The target is 30S ribosomal protein S17 from Katanobacteria.

Target sequence: MEKKTIKGKVVSTKMKNTAVLEIAIERRHPVYGKRYTKYTRIKAENLIKAKLGDMVLAVETRPLSRSKRHLITKII

Starting binder sequence: PSLMERLRRARSDEDKVYYRIRIIRQEARRRGLSPGYFMPSAKELARRVGMSLDRFIRLFIRVVRRLNQ

In silico complex, binder last:
């Protein structure tokens, strides 16, 4: 099963071992069909100690906690 | 013995991941840069170690948690 790699910006590191990533997601409007970008936030395991403002790569993982399903693997 | 020699002798998948990450951290330190900056992508690093991405991710988490202690 292919694991999805995502790119995001670290917008918070206040939680232990956890970074909040802001991710750009392309969406299509359900009525008008136009493409637009939605920004959403996810929690990721921050084992490599990425800092606020870093652009990072994260991979989808098995749940590491109730709301944490991603792992940061590289700082860009 | 050097980290490269220890990697060459590693028998378990966990030790293989461990010594590769140790080598990356050593090289980053030599250059005065964050180890995270020198990390290959997870897919590339899994390929270099010779294991599936899923297995690599599990070992990566275990290994880096240990190294961070």
């Amino acid at each position: 099963m292919e694991k999805k790699t995502i790119k995001g910006k670290v917008v918070s590191t206040k939680m232990k071992n956890t970074a909040v990533l802001e991710i750009a997601i392309e969406r299509r409007h359900p009525v008008y069909g136009k493409r637009y970008t939605k920004y959403t936030r996810i929690k990721a395991e921050n084992l490599i100690k990425a800092k606020l403002g870093d652009m990072v790569l994260a991979v989808e993982t098995r749940p590491l906690s109730r709301s944490k399903r991603h792992l940061i693997t590289k700082i860009i | 013995p050097s980290l490269m020699e220890r990697l060459r002798r590693a028998r378990s998948d966990e030790d293989k991941v461990y010594y590769r990450i140790r080598i990356i951290r050593q090289e980053a330190r030599r250059r005065g840069l964050s180890p995270g900056y020198f990390m290959p992508s997870a897919k590339e690093l899994a390929r270099r170690v010779g294991m599936s991405l899923d297995r690599f991710i599990r070992l990566f988490i275990r290994v880096v948690r240990r190294l961070n202690q």

Every structure and every shift in binding described here comes from computation, and none has been checked by experiment.

## Trial 1: position 41

The first change is S to V at position 41, in a binder loop, where the serine only grazes the target's K74. The variant ranks far worse than the starting design and is not carried forward. The prediction cannot place it reliably on the target. Losing so faint a contact hardly explains this, but the loop may need serine's hydroxyl or small size to hold its shape.

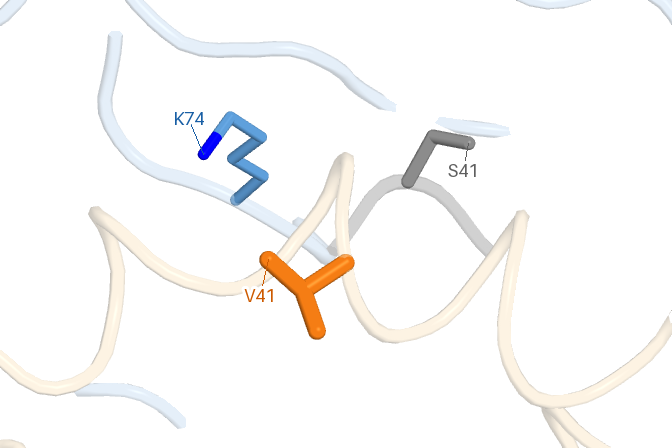
S to V at position 41, laid onto the earlier design's pose near K74, with the old side chain gray, the new one orange and target residues blue. In every panel, a dashed line is a polar contact in that particular model; a bond that most other predictions lack is treated as absent in the text.

## Trial 2: position 60

In the binder's fourth helix, F60 rests against the target's L71, and the change is F to Y at position 60. Predicted affinity falls sharply, so phenylalanine stays. No dependable binding arrangement emerges. Tyrosine adds only a hydroxyl, which suggests that this hydrophobic spot lacks either room or a hydrogen-bond partner for it.

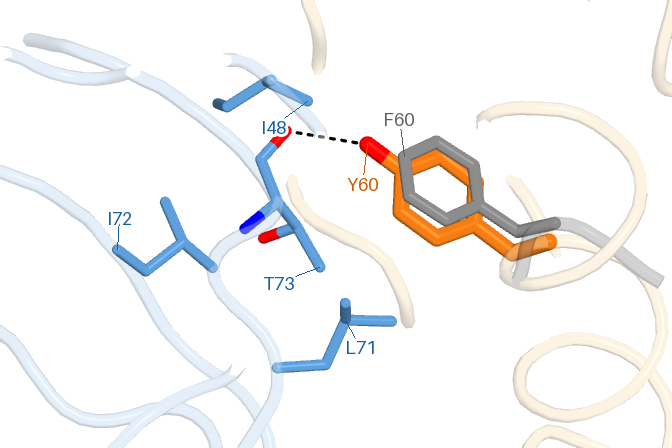
F to Y at position 60, with the target's I48, L71, I72 and T73.

## Trial 3: position 54

This trial changes D to M at position 54, a residue of the fourth helix that makes no consistent contact with the target. The variant comes out far behind in the prediction and is dropped. Its placement is uncertain, and the contacts offer no explanation. One possibility is that the negative charge helps near a lysine-rich target.

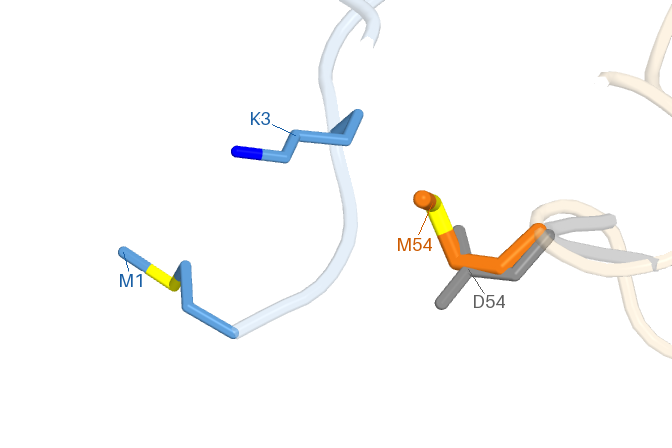
D to M at position 54, with the target's M1 and K3.

## Trial 4: position 37

The binder's loop residue Y37 brushes the target's K74, I75 and I76. With Y to F at position 37, the design ranks about the same, and the starting design remains the running best. F37 makes a backbone hydrogen bond to K74 and leans on I76. The hydroxyl appears to contribute little here.

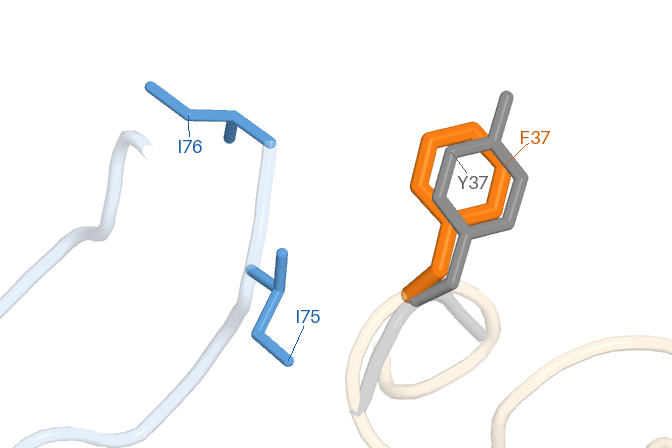
Y to F at position 37, with the target's I75 and I76.

## Trial 5: position 42

Next is A to Y at position 42, in the binder's third helix, where the alanine sits against the target's T73. The change is predicted to diminish binding greatly and is discarded. The modelled complex has no well-defined arrangement. Where a methyl group already reaches the target, an aromatic ring probably cannot fit without pushing the chains apart.

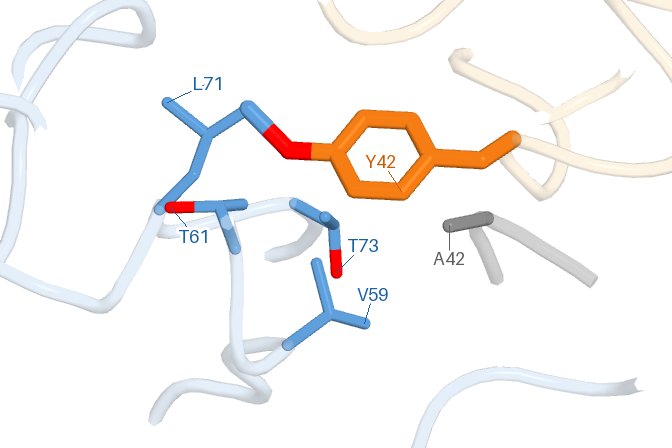
A to Y at position 42, with the target's V59, T61, L71 and T73.

## Trial 6: position 61

From the fourth helix, the binder's I61 contacts the target's L47, L64 and L71. Changing I to V at position 61 gives a design that ranks worse, so isoleucine is retained. The variant cannot be positioned with confidence. Valine is one carbon smaller and may leave this cluster of leucines incompletely filled.

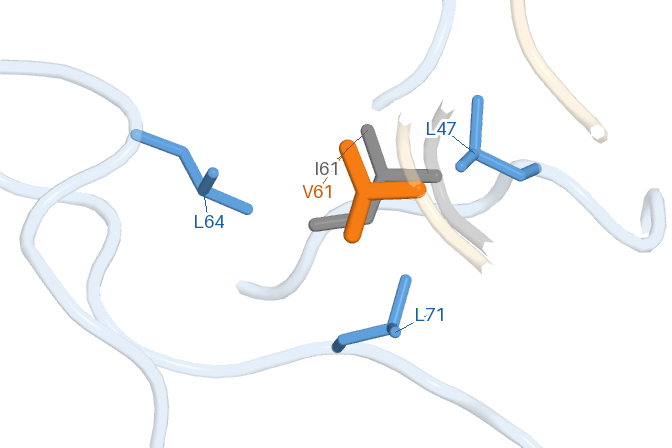
I to V at position 61, with the target's L47, L64 and L71.

## Trial 7: position 36

The change is G to Y at position 36, in the binder loop, where the glycine forms a backbone-to-backbone hydrogen bond with the target's I75. Predicted affinity rises, and the variant becomes the running best. Y36 lies against the target's I48, and the binder's F60 now reaches I48 too, although the bond to I75 is no longer seen. Covering this additional hydrophobic residue is a plausible source of the gain in this design.

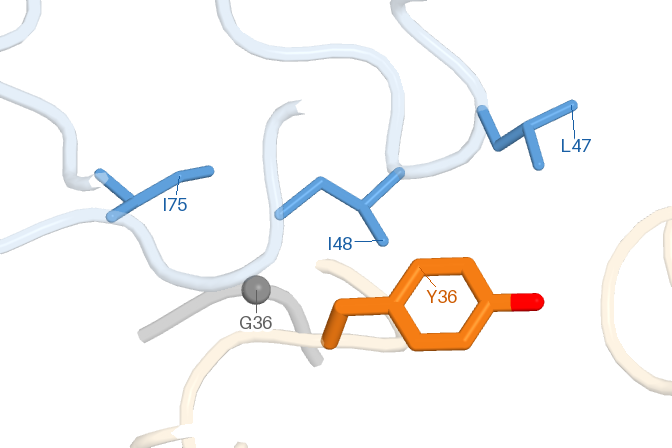
G to Y at position 36, with the target's L47, I48 and I75.

## Trial 8: positions 36 and 68

Two changes come together: Y to F at position 36 and N to Y at position 68. In the running best, Y36 contacts the target's I48, while N68, late in the fourth helix, hydrogen-bonds to the backbone of the target's L47. The pair ranks far worse, and neither change is kept. The prediction settles on no clear binding mode. Losing the hydroxyl at 36 could matter, as could replacing the amide at 68 with a bulky ring, but this trial cannot separate them.

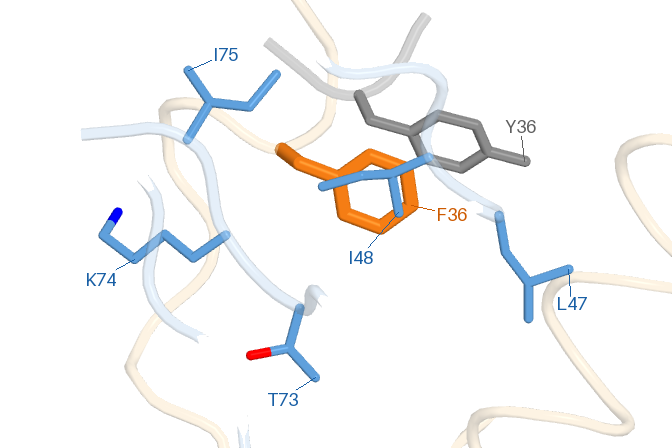
Y to F at position 36, with the target's L47, I48, T73, K74 and I75.

## Trial 9: positions 34 and 53

This trial combines S to D at position 34, in the loop, with L to M at position 53, in the fourth helix. Neither original residue holds a lasting contact with the target. The variant comes out ahead in the prediction, and both changes enter the running best.

The new side chains make only glancing contacts, D34 with the target's I75 and M53 with its V59. More happens nearby: the binder's Y36 regains the backbone bond to I75 and also rests against it, and Y37 gains a backbone hydrogen bond to the target's K74. The benefit may come from a better-seated loop, though neither change can be credited alone.

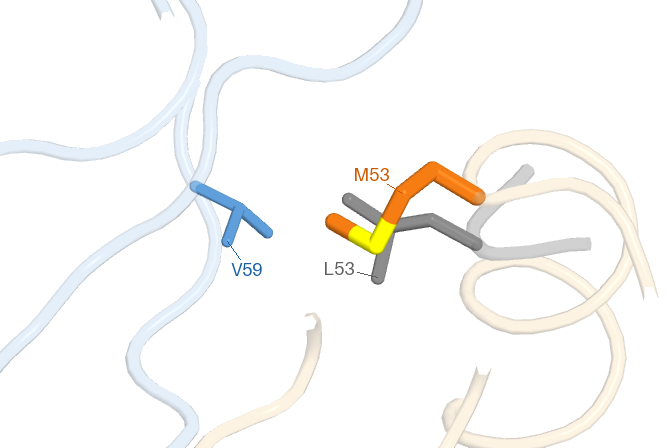
L to M at position 53, with the target's V59.

## Trial 10: position 39

In the running best, the binder's loop residue M39 makes a backbone hydrogen bond to the target's K74. After M to F at position 39, predicted affinity falls, so methionine stays. F39 keeps that bond, but the binder's Y36 loses its backbone bond to the target's I75. The rigid ring may shift the loop in a way that flexible methionine does not.

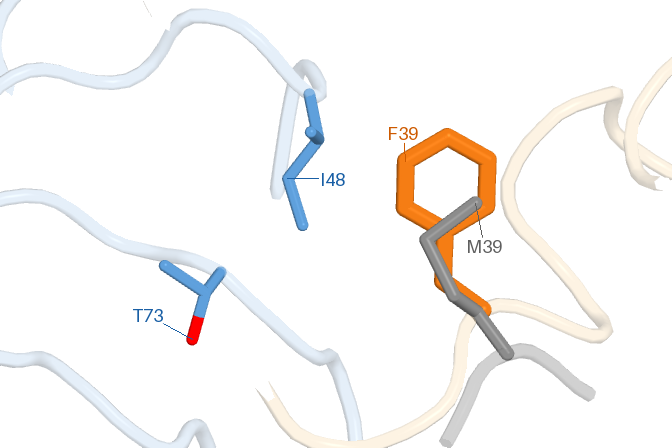
M to F at position 39, with the target's I48 and T73.

## Trial 11: positions 39 and 60

Here M to F at position 39 is paired with F to W at position 60. M39 has its backbone bond to the target's K74, and F60 now nestles among the target's I48, L71 and T73. Together the changes are predicted to diminish binding greatly, and both are dropped. No reliable complex is obtained. Since F39 alone causes a smaller setback, tryptophan probably adds to the damage. Along with the earlier tyrosine result, this suggests little room for anything larger than phenylalanine at 60.

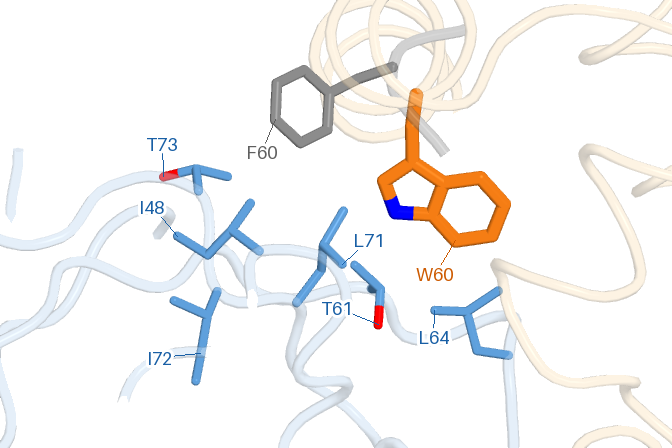
F to W at position 60, with the target's I48, T61, L64, L71, I72 and T73.

## Trial 12: position 36

The change is Y to L at position 36, where the tyrosine contacts the target's I48 and I75 and bonds to the backbone of I75. The variant ranks far worse and is set aside.

L36 still touches both isoleucines, but the backbone bond is gone. The binder's Y37 leaves the target's K74 and I76 for contact with I75 and a hydrogen bond to the target's D54. The salt bridge from the binder's R65 to the target's E45 also disappears. Branched leucine may fit poorly where a flat ring lies comfortably, disturbing the wider interface.

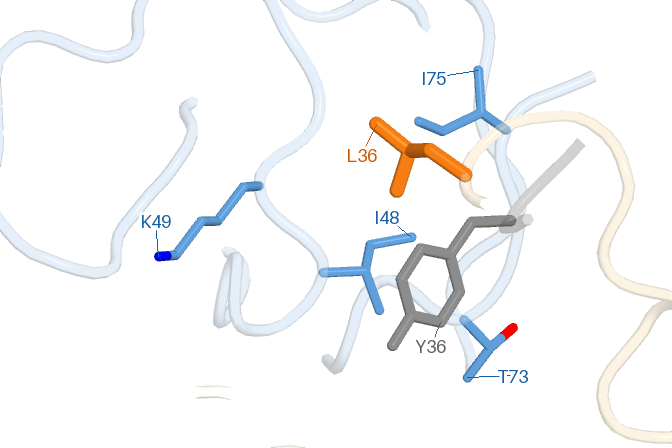
Y to L at position 36, with the target's I48, K49, T73 and I75.

## Trial 13: position 36

Changing Y to G at position 36 restores the starting residue, removing the ring that lies against the target's I48 and I75. Predicted affinity is about level, and the running best keeps its tyrosine.

G36 only skims the two isoleucines and lacks the backbone bond to I75. The binder's Y37 again trades the target's K74 and I76 for its I75 and D54, and the binder's I57 loses contact with the target's T61. The ring thus seems dispensable once D34 and M53 are present. Because the loop rearranges much as it does with leucine, that shift alone cannot explain leucine's result. Glycine, however, keeps the R65 salt bridge and has no side chain to accommodate.

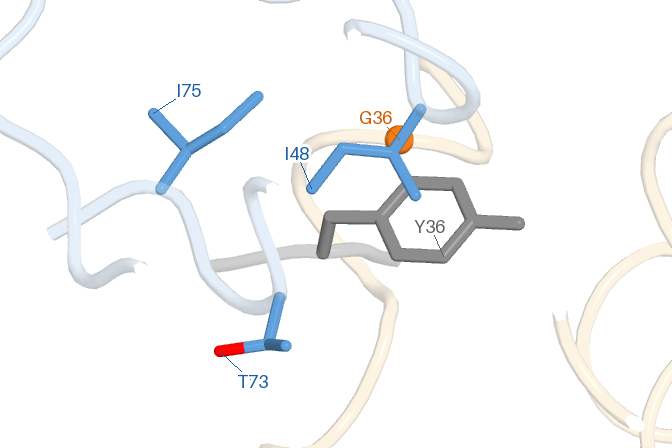
Y to G at position 36, with the target's I48, T73 and I75.

## Trial 14: position 37

The binder's Y37 makes a backbone hydrogen bond to the target's K74 and leans on I76. The change, Y to A at position 37, is predicted to boost binding and joins the running best.

A37 preserves the bond to K74 and sits against the target's I75. Elsewhere, the binder's D54 gains contact with the target's K3, while its I57 loses the target's T61. With phenylalanine neutral earlier and alanine favorable now, the useful part of this residue seems to be its backbone, and a small side chain may let the loop settle more easily.

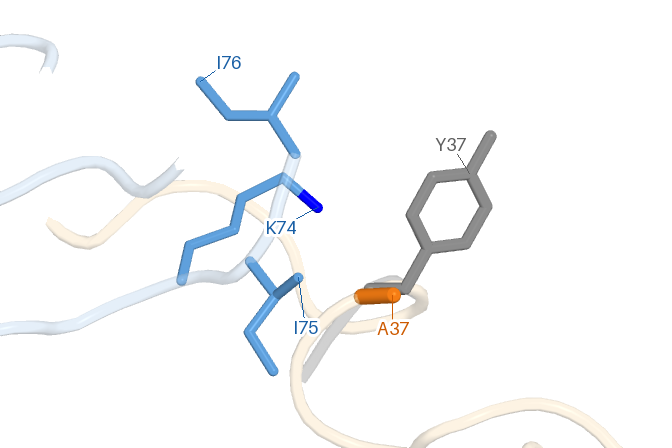
Y to A at position 37, with the target's K74, I75 and I76.

## Trial 15: position 61

I to V at position 61 is tried in the current running best, where the isoleucine contacts the target's L47 and L71. The variant comes out far behind in the prediction and is not kept. V61 touches the same leucines, and the binder's I57 even regains the target's T61, so the contacts do not account for the drop. Looser packing by the shorter side chain would fit both valine trials.

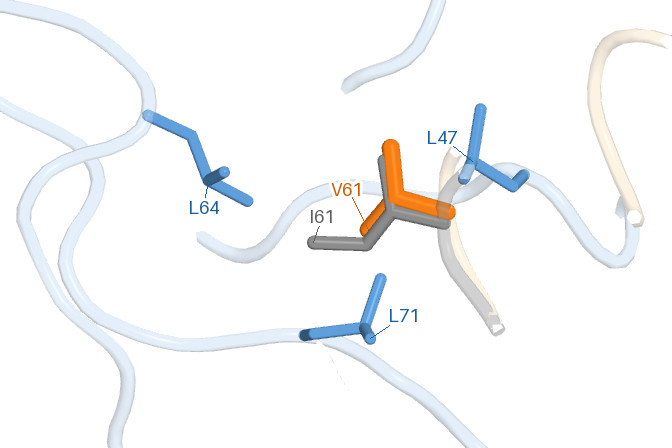
I to V at position 61, with the target's L47, L64 and L71.

## Trial 16: position 61

This trial changes I to Y at position 61, again replacing the residue that meets the target's L47 and L71. Predicted affinity falls steeply, and isoleucine stays. The variant finds no convincing position on the target. Tyrosine is probably too bulky and polar for these leucines, and with valine also unfavorable, the site appears to need a close match in shape.

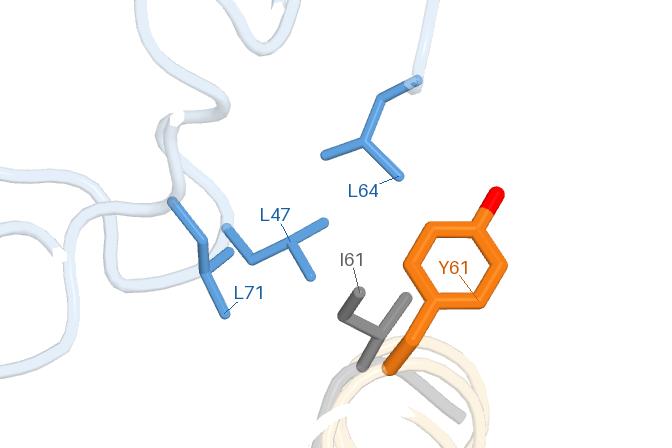
I to Y at position 61, laid onto the earlier design's pose beside the target's L47, L64 and L71.

## The final design

The overall best is the design from trial 14: PSLMERLRRARSDEDKVYYRIRIIRQEARRRGLDPYAFMPSAKELARRVGMSMDRFIRLFIRVVRRLNQ

It carries S to D at position 34, G to Y at position 36, Y to A at position 37 and L to M at position 53. It ranks far better than the start, and its interface is predicted with confidence.

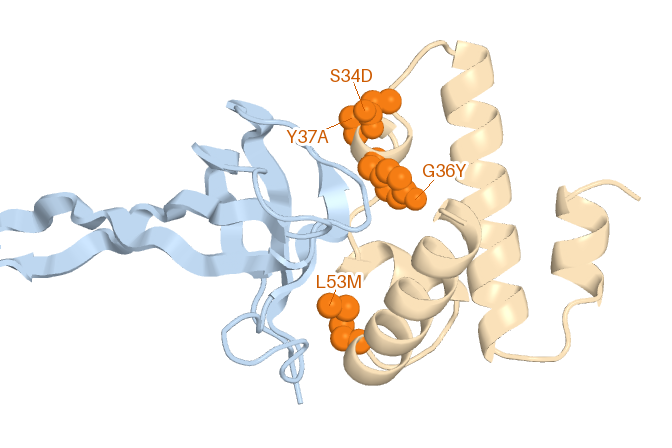
The whole final complex, with the target pale blue, the binder pale orange and the side chains that differ from the start as orange spheres.

## What the target wants from a binder

The predictions favor a helix that covers the target's hydrophobic patch with closely fitted nonpolar side chains. The binder's I57 meets V59 and L71, its F60 meets I48, L71 and T73, its I61 meets L47 and L71, and its V64 meets L47. Phenylalanine at 60 and isoleucine at 61 outrank every replacement tried. Polar contacts border the patch: the binder's R65 pairs with the target's E45, and its N68 bonds to the backbone of L47, though neither is tested alone.

They also favor a loop whose backbone, at binder positions 36, 37 and 39, hydrogen-bonds to the target's K74 and I75. Tyrosine suits 36, with glycine comparable in a later design. Alanine is preferred at 37, methionine at 39, serine at 41, and alanine at 42 against the target's T73. D34 and M53 are supported only as a pair, and aspartate is favored at binder position 54, beside the target's K3.

The predictions argue against larger rings at binder positions 39, 42, 60 and 61, valine at 41 or 61, leucine at 36, methionine at 54, and the combination of F36 with Y68. Adding hydrophobic bulk is not enough on this target, where fit appears to matter more.